# Nanobody substitutions at the interface with mouse Wdr54

The target is WD repeat-containing protein 54 (Wdr54) from Mus musculus.

Target sequence: MFRRERSIPLRSSAAALSNNLSVLQLPARDLTHFGVVHGPSAQLLSAAPEGVPLAQRQLHVKEGAGVSPPLITQVHWCVLPFRVLLVLTSHRGIQMYESDGSVMVYWHALDSGDASSVQAMFARGIAASVHFICVGTCSGRVLVFDIPAKGPNIVLSEELAGHQTPITDIATERAQGQDGVADMVTADDSGVLCVWRSGPEFTLLTRIPGFGVPCPSVQLWQGIVAAGYGNGQVRLYDASTGALHVQISAHARTISALDLAPEVGKLLSAAEDTFVHIWKLNRNPESGSIEVEHCHGECISDTQVCGARFCDPLGSSFAVTGYDLAEILRFGTV

Starting nanobody, numbered sequentially along the chain: EVQLLESGGGEVQPGGSLRLSCAASGFTFSSNDISWYRQAPGKQREWVSTIRSGGYTNYAESVKGRFTISRDNAKNTLYLQMSSLRAEDTAVYYCAAYSDYWSLSYDHWGQGTLVTVKP

Computed backbone of the complex, before any changes:
């Protein structure tokens, strides 16, 4: 089914960070953009479907008065109805760029009131929701930025309170939705999940309590919350009720990435146990129960997986980053 | 200034053939990916085919096996050889250039050339 394809070299190896691979799929251009973090820098790559790298760029965390360079936590392409911004989160704050990474259009510093505490503050978790970009923080607050169709007049419009521990990941509804409305899930280091609905103000729809285990990665698709936990479990919840429908002992160690191919309902899970698994999600039309089927398992020998993403909406290819691995591994169907 | 000028459109019977050309100037043609797009009346513009600077070609499923994209770097010209034409191929055909692999939208477009396949 899946076979190893040509890898894409990295200048610096991937850092040991959950969700340390971002992908922008550009099927109309027959291109894919990749983003990978190492320390204070992120490497951006544009590549052909056959894995040939066509362009590279590096981004750096904004310099400051701290005693050491602030570390990047995530990089992510936020696709909005009218523009695409590349967002970088770090211990310094939030840097937003044009989609090609060439021009910084917005900077938001995390205000600790004390420059010596920069390493204790961080942003983490990035998602686009309609015309908003939402970013998590170490306090559990989620910052909501209102993004104009053009230019740098980006405004912090709202802060969401629903978490008491650092945000790990944010994801918005992957299924085709109604214009102007999108649901969003936020996750934290205690395993708490919150489901929100976008609007003039974001509304909390559902709060799912944690069970003492961090939730590094989440996805939301057709009212299904998929959560990957630090104990290797994948859990599937009904987003409207918060009810746990499925609990899978999918991995032996911390899940570091989840992704979803929305046109086919396939979920990818990847973990520090060196495995990537692909699952098919369904709802039983009579009972409404969420069901899951295992489709594929891939062993990424000798590498703790830190990032994994589908490279197309049909889930016919995926890419993997690993701790201290100086390449992006690629897998595709024939 | 970058310019793209299509030519070669016209009327043709079903099953017939046409060859479109796109003359390019104002940029380094040989180092860029170049594409054909088309737009039928009342429909969105759709991708037809791309040829990369290294010669790799790709085609939309609806035209595979019938259309052939090619380029002549010495003449800065892109071609689309169309055969086995059908009524649904009726459209204005555009060439478009991507001058930057990072660009999300097409940087440069021609004025278009009309292809009509009589029913």
């Amino acid at each position: 089914m899946f076979r190893r394809e040509r890898s894409i070299p990295l200048r610096s190896s991937a850092a040991a960070l959950s969700n340390n691979l971002s992908v922008l799929q550009l099927p109309a251009r027959d291109l894919t953009h990749f983003g990978v973090v190492h320390g204070p820098s992120a490497q951006l790559l544009s590549a052909a479907p056959e894995g040939v790298p066509l362009a590279q760029r590096q981004l750096h965390v904004k310099e400051g008065a701290g005693v050491s360079p602030p570390l990047i936590t995530q990089v992510h392409w936020c696709v909005l109805p009218f523009r695409v911004l590349l967002v970088l989160t770090s211990h310094r704050g939030i840097q937003m760029y044009e989609s090609d990474g060439s021009v910084m259009v917005y900077w938001h510093a995390l205000d600790s009131g004390d420059a010596s505490s920069v390493q204790a503050m961080f942003a983490r978790g990035i998602a686009a929701s309609v015309h908003f970009i939402c970013v998590g923080t170490c306090s559990g607050r989620v910052l909501v930025f209102d993004i104009p169709a053009k230019g740098p007049n980006i405004v912090l419009s709202e802060e969401l309170a629903g978490h008491q521990t650092p945000i790990t990941d944010i994801a918005t509804e992957r299924a085709q939705g109604q214009d102007g409305v999108a649901d969003m899930v936020t996750a934290d280091d205690s395993g708490v999940l919150c489901v929100w609905r976008s609007g003039p103000e974001f509304t909390l729809l559902t709060r799912i309590p944690g069970f003492g285990v961090p939730c590094p990665s989440v996805q939301l698709w057709q009212g299904i919350v998929a959560a990957g936990y630090g104990n290797g479990q994948v859990r599937l919840y009904d987003a409207s009720t918060g009810a746990l429908h499925v609990q899978i002992s999918a991995h032996a160690r911390t899940i570091s990435a989840l992704d979803l191919a929305p046109e086919v309902g396939k979920l990818l899970s990847a973990a520090e146990d060196t495995f990537v698994h692909i699952w098919k999600l369904n709802r039983n039309p009579e009972s409404g129960s969420i069901e899951v089927e295992h489709c594929h398992g891939e062993c990424i020998s000798d590498t703790q997986v830190c990032g994994a993403r589908f490279c197309d909406p049909l889930g016919s290819s995926f890419a993997v980053t690993g701790y201290d691995l100086a390449e992006i591994l690629r897998f595709g169907t024939v | 200034e970058v310019q793209l000028l299509e030519s070669g459109g016209g009327e043709v019977q079903p099953g017939g053939s046409l060859r479109l050309s796109c003359a390019a100037s104002g940029f380094t043609f040989s180092s860029n990916d170049i594409s054909w797009y088309r737009q039928a009346p009342g429909k969105q513009r759709e991708w037809v085919s791309t040829i990369r600077s290294g010669g790799y070609t790709n085609y939309a499923e609806s035209v595979k096996g019938r259309f052939t994209i090619s380029r002549d770097n010495a003449k800065n010209t892109l071609y689309l050889q169309m055969s086995s034409l059908r009524a649904e191929d009726t459209a204005v055909y555009y060439c478009a250039a991507y001058s930057d692999y990072w660009s999300l939208s097409y940087d440069h477009w021609g004025q278009g050339t009309l292809v009509t396949v009589k029913p």

All structures and effects described here are computed predictions, with nothing measured in a laboratory.

## CDR3 and its neighboring loops

The first mutant carries A97R at the base of the binder's CDR3, and predicted affinity is essentially unchanged. Neither the starting design nor the mutant settles into a reliable position on Wdr54, so there are no contacts to compare. The starting design remains the incumbent, the best design so far and the parent of the next mutant.

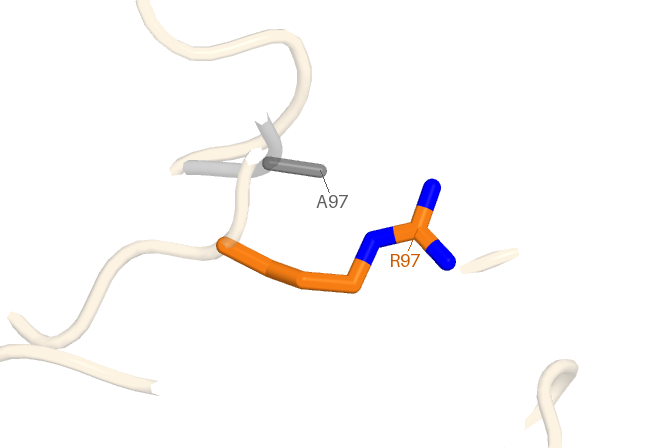
Close-up of A97R, with the old side chain gray and the new one orange; target residues, blue in these views, are too distant to be drawn. Dashes in these pictures mark polar contacts in a single prediction; only those that persist from model to model count as bonds in the text.

With A97K and S99P together in CDR3, the modelled interface improves. The nanobody now adopts a defined position, in which K97 makes no lasting target contact and P99 only grazes target R29. Proline restricts the backbone and may help shape the loop, but the two effects cannot be separated. Both substitutions are carried forward.

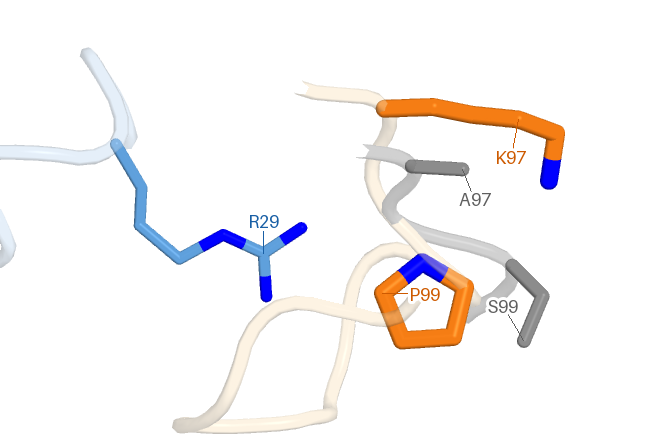
S99P and A97K, shown with target R29.

Y56H in CDR2 leaves the modelled interaction about as strong as before. Tyrosine rests against target E50, which the smaller histidine hardly reaches. Binder R52 gains packing against target D30, L31 and L54, while binder W47 loses target D30 and binder Y101 loses target L31. Gains and losses appear to cancel, and the incumbent stays.

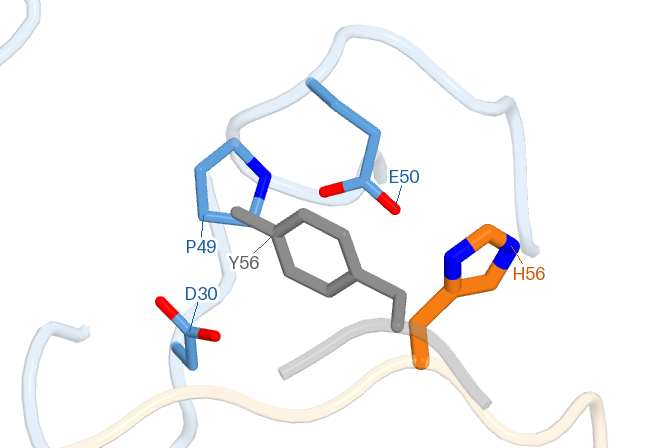
Y56H, shown with target D30, P49 and E50.

Pairing D33E in CDR1 with L104F in CDR3 is computed to be unfavorable. In the incumbent, D33 has no stable target contact and L104 lies against the hydrophobic target residues L26 and V84. The mutant cannot be placed reliably and is dropped. A rigid phenyl ring may fit that patch less well than leucine, although either substitution could be responsible.

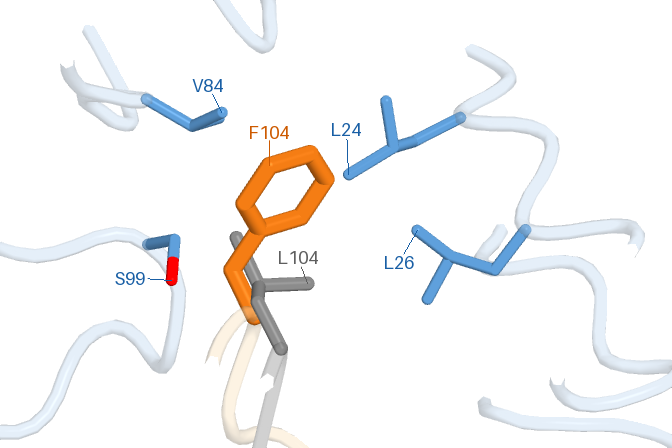
L104F, shown with target L24, L26, V84 and S99.

Combining Y56H with the CDR3 substitutions K97R and S105E has no clear effect on predicted affinity. H56 again only brushes target E50, and positions 97 and 105 stay out of steady contact. Binder D100 now lies near target D100, a potentially repulsive pairing of carboxylates. None of the substitutions is kept.

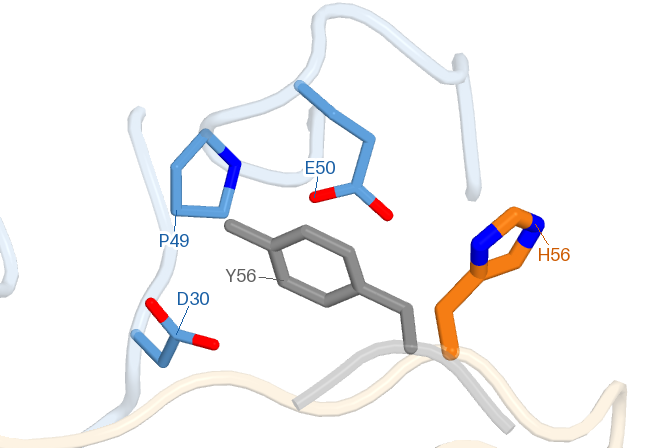
Y56H, with target D30, P49 and E50 drawn.

When CDR3 receives D100Y alone, the modelled interaction gets weaker. Binder D100 hydrogen bonds to target R29 through its backbone, which tyrosine could in principle also do, yet the mutant has no dependable binding position. The small acidic side chain may support a loop shape that a bulky ring disturbs. Aspartate is retained.

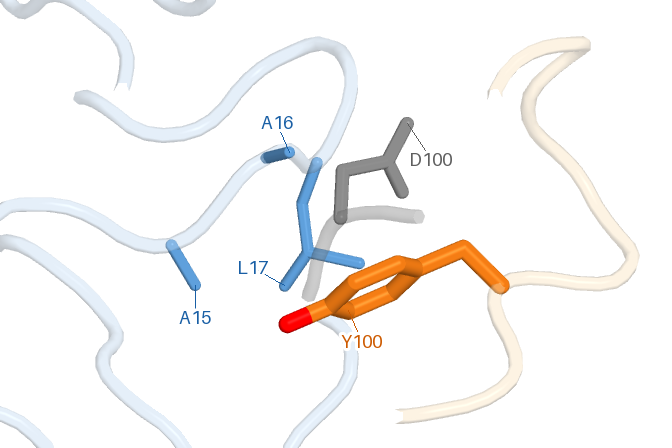
D100Y, with the old binder laid onto the new pose and target A15, A16 and L17 drawn.

## CDR1 and the tip of CDR3

With D33E on its own, predicted affinity increases. Glutamate is one methylene longer than aspartate and forms a salt bridge with target R29, which the shorter side chain apparently cannot reach. Binder Y56 gains a hydrogen bond and packing with target D30. Meanwhile, binder Y37 loses its hydrogen bond to the backbone of target A28, and binder W47 leaves target A28 and D30. E33 joins the incumbent, and its benefit points to L104F as the likely liability in the earlier pair.

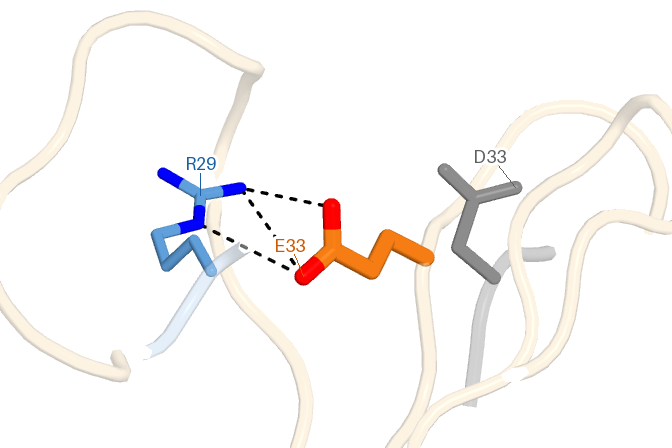
D33E, shown with target R29.

The next mutant combines E33R, Y101I, W102F and L104V, and the modelled interface deteriorates sharply. In the incumbent, E33 pairs with target R29, while Y101 bonds to that arginine through its backbone and packs against target L54. Binder W102 nestles among target H33, L44, L45, S46, A55, Q56, R57 and D100, and binder L104 meets target L26, V84 and S99. The mutant has no reliable placement and is discarded. Charge repulsion at position 33 and the smaller CDR3 side chains are all plausible causes.

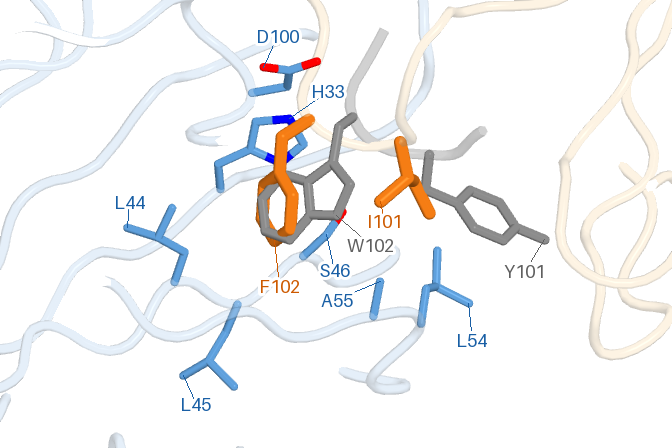
W102F and Y101I, shown with target H33, L44, L45, S46, L54, A55 and D100.

R52M in CDR2 together with W102N is computed to be highly unfavorable. Binder R52 hydrogen bonds to the backbone of target R29 and D30 and lies against target L31. A methionine side chain cannot donate those bonds, and asparagine lacks the broad surface of tryptophan. Either loss could explain why a defined binding position disappears, and the incumbent stands.

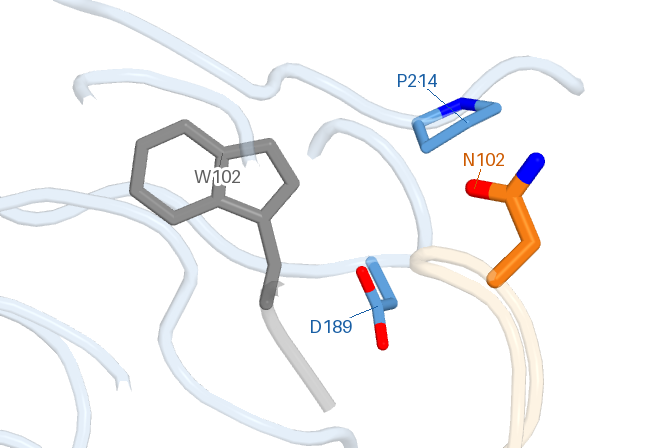
W102N, with the old binder laid onto the new pose and target D189 and P214 drawn.

## The flanks of CDR3 and the CDR2 face

With K97R, P99S, S105E and Y106M in CDR3, the modelled interaction gets stronger. None of these positions holds a steady target contact before or after, so contacts do not explain the gain. K97R and S105E were part of an earlier neutral mutant, but in a different background. All four are carried forward, so the proline at binder position 99 is dispensable in this setting.

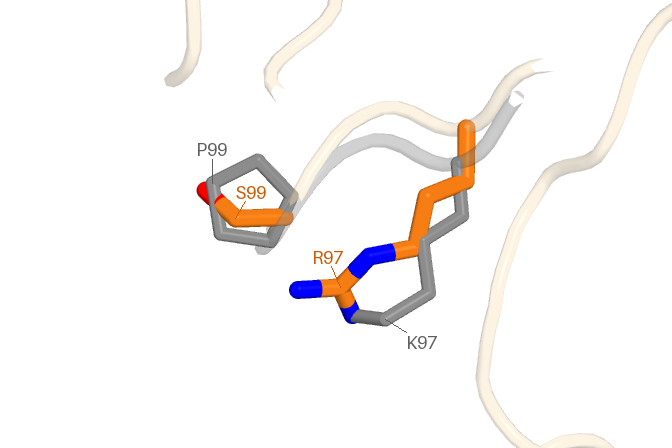
K97R and P99S, with no target residue close enough to be drawn.

Introducing N32Y, Y56H and R97A decreases predicted affinity. Binder H56 still packs against target E50 but lacks the hydrogen bond that tyrosine makes to target D30, and binder R52 loses its packing with target L31. Positions 32 and 97 have no persistent target contact in either design. The lost contacts may account for the decline, as may an indirect effect of removing R97. The mutant is set aside.

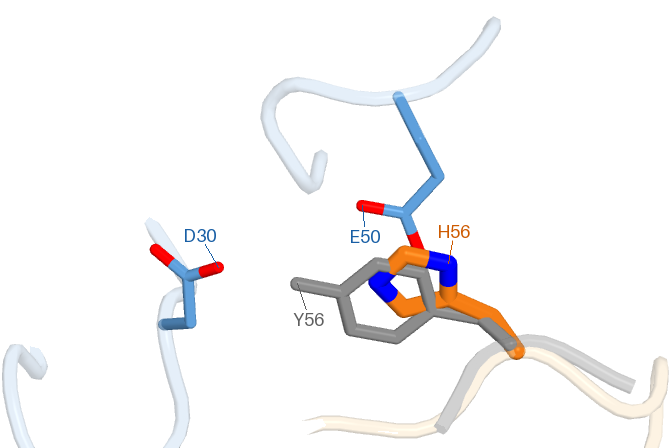
Y56H, shown with target D30 and E50.

When N32Y and Y56H are instead combined with T50H and H108V, predicted affinity increases greatly. In CDR2, H50 packs against target R29, where threonine made no stable contact, and H56 takes over the hydrogen bond to target D30 while giving up target E50. Binder W47 regains target A28, and binder N58 forms hydrogen bonds to the backbone of target P27 and A28. Binder R52 again loses target L31, and neither Y32 nor V108 engages the target.

All four substitutions enter the incumbent. Relative to the preceding mutant, this one has H50 and V108 and retains R97. Of these, only H50 touches the target, and a ring is a good packing partner for arginine, which makes it a plausible contributor, though its effect is not isolated.

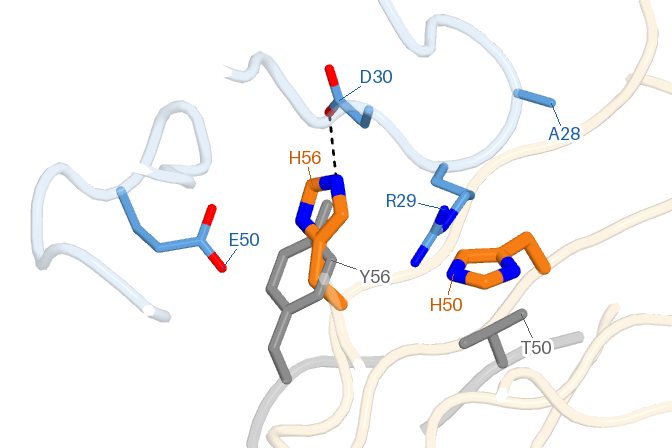
Y56H and T50H, shown with target A28, R29, D30 and E50.

## CDR3 from tip to stem, with adjacent loops

S103A is computed to be neutral. Both serine and alanine hydrogen bond to target R29 through the binder backbone, which suggests that the hydroxyl adds little. Binder W102 loses contact with target R57 at no evident cost. The incumbent keeps serine.

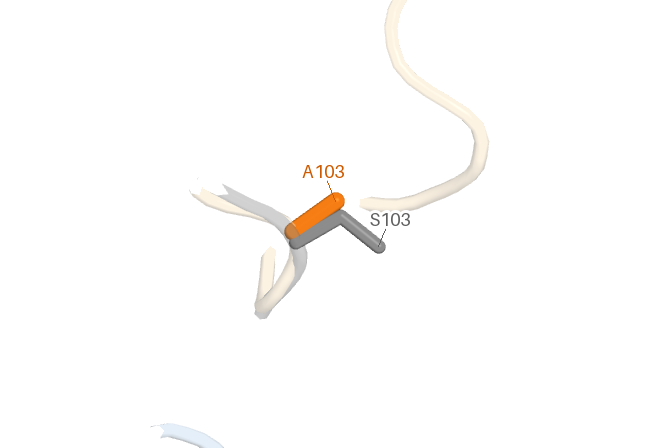
S103A, with no target residue near enough to be drawn.

With R52F and W102S, the modelled interaction gets much weaker. Binder R52 by now forms a salt bridge with target E50 as well as its bonds to the backbone of target R29 and D30, and phenylalanine can supply none of these. Serine is probably far too small to cover the target surface around L44 and A55 that W102 occupies. The mutant lacks a credible pose and is rejected, with the share of each substitution unresolved.

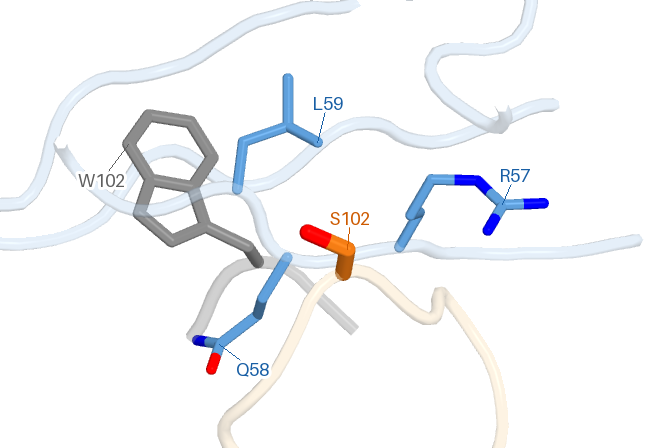
W102S, with the old binder laid onto the new pose and target R57, Q58 and L59 drawn.

I34M in CDR1 plus M106L in CDR3 leaves predicted affinity about level. Neither position is in steady contact with Wdr54 before or after. Binder Y101 picks up packing against target A55 without a discernible benefit, and the pair is not adopted.

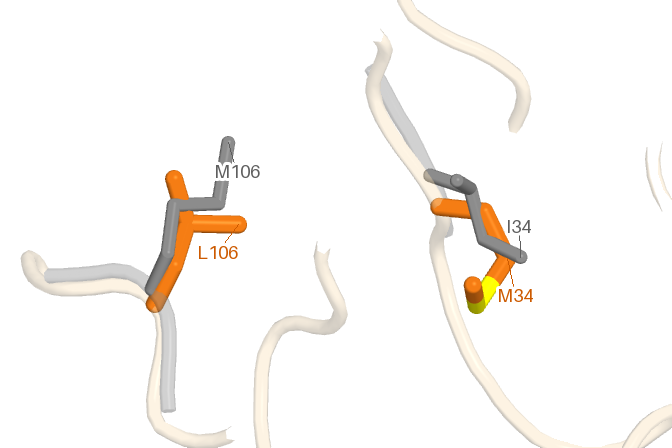
I34M and M106L, with no target residue close enough to be shown.

With M106L alone, the modelled interface improves slightly. Leucine, like methionine, has no lasting target contact here, so the contacts offer no reason for this small difference. L106 passes into the incumbent.

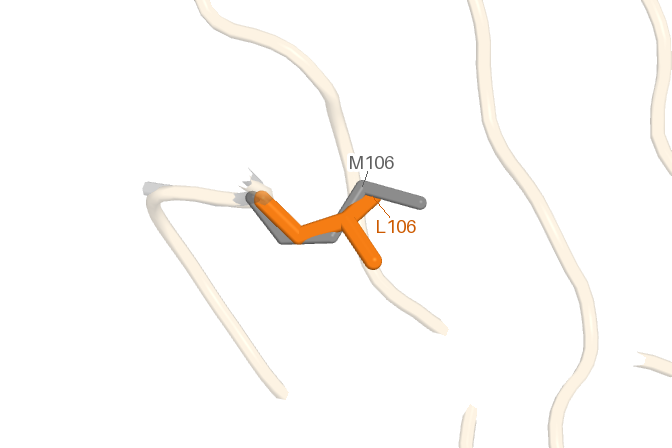
M106L, with no target residue within drawing distance.

Y101Q makes no appreciable difference to the modelled interaction. Tyrosine packs against target L31, L54 and A55. Glutamine packs against target L31, S46 and P53, and hydrogen bonds to the side chain of S46 and the backbones of S46 and P53. The bond from the binder backbone to target R29 persists. New polar contacts seem to compensate for the lost ring, and the incumbent retains tyrosine.

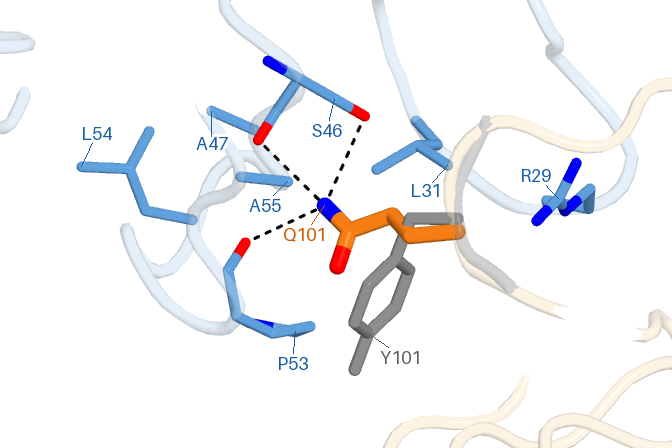
Y101Q, shown with target R29, L31, S46, A47, P53, L54 and A55.

For I34M with the reversion L106M, predicted affinity holds roughly steady. Both binder positions remain without stable target contacts, consistent with the preference for leucine at 106 being marginal. The incumbent is unchanged.

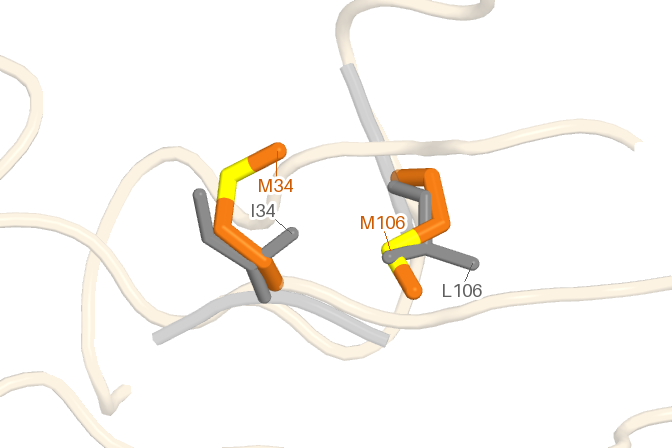
I34M and L106M, with no target residue close enough to be drawn.

The combination of E105R, L106M and V108H is computed to be slightly unfavorable. Binder R105 makes only glancing contact with target F82, while positions 106 and 108 stay off the target, so contacts do not explain the decline. The mutant is not kept. Its mild penalty, despite the return of H108, hints that V108 was not the main source of the earlier large gain.

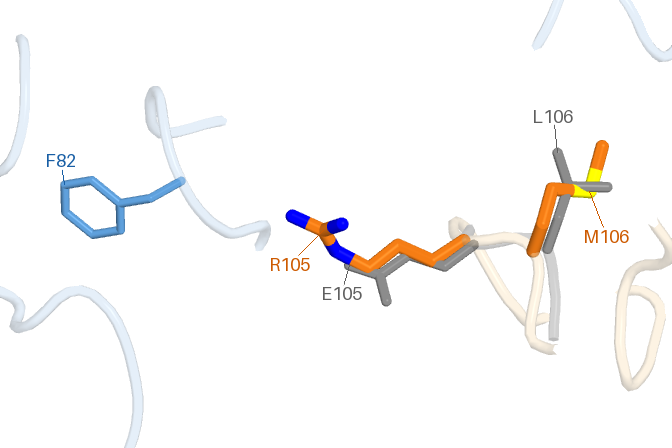
E105R and L106M, shown with target F82.

## The complete interface

The best design overall carries N32Y, D33E, T50H, Y56H, A97R, S105E, Y106L and H108V. Its predicted affinity is far higher than that of the starting nanobody, and its interface is modelled with confidence.

Final sequence: EVQLLESGGGEVQPGGSLRLSCAASGFTFSSYEISWYRQAPGKQREWVSHIRSGGHTNYAESVKGRFTISRDNAKNTLYLQMSSLRAEDTAVYYCARYSDYWSLELDVWGQGTLVTVKP

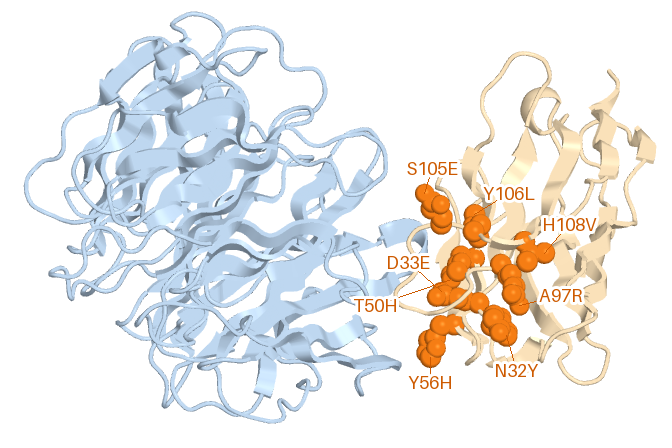
The whole final complex, with the target pale blue, the binder pale orange and the side chains that differ from the start as orange spheres.

The predictions favor a binder that surrounds target R29. Glutamate at binder position 33 supplies a negative charge with enough reach for a salt bridge, and is the clearest gain from a single substitution. The rings of binder H50 and Y98 pack against the same arginine, while the binder backbone at 100, 101 and 103 hydrogen bonds to it. Alongside, the favored CDR2 offers hydrogen bond donors to the target backbone from P27 to D30, through R52 and N58. Binder R52 also pairs with target E50, and framework W47 covers target A28.

At the CDR3 tip, the predictions favor a large aromatic at 102, where tryptophan spans target H33, L44 to S46, A55 to R57 and D100. Leucine at 104 suits the mostly hydrophobic patch of target L24, L26, V84 and S99. There is more freedom at binder position 101, which accepts glutamine, and at 103, which accepts alanine.

The predictions disfavor tyrosine at binder position 100 and, by inference, phenylalanine at 104. They most strongly disfavor mutants that shrink W102 while also replacing R52 with a nonpolar residue or reversing the charge at 33. Because those substitutions occur only in combination, the cautious choice is to preserve binder E33, R52 and W102 together.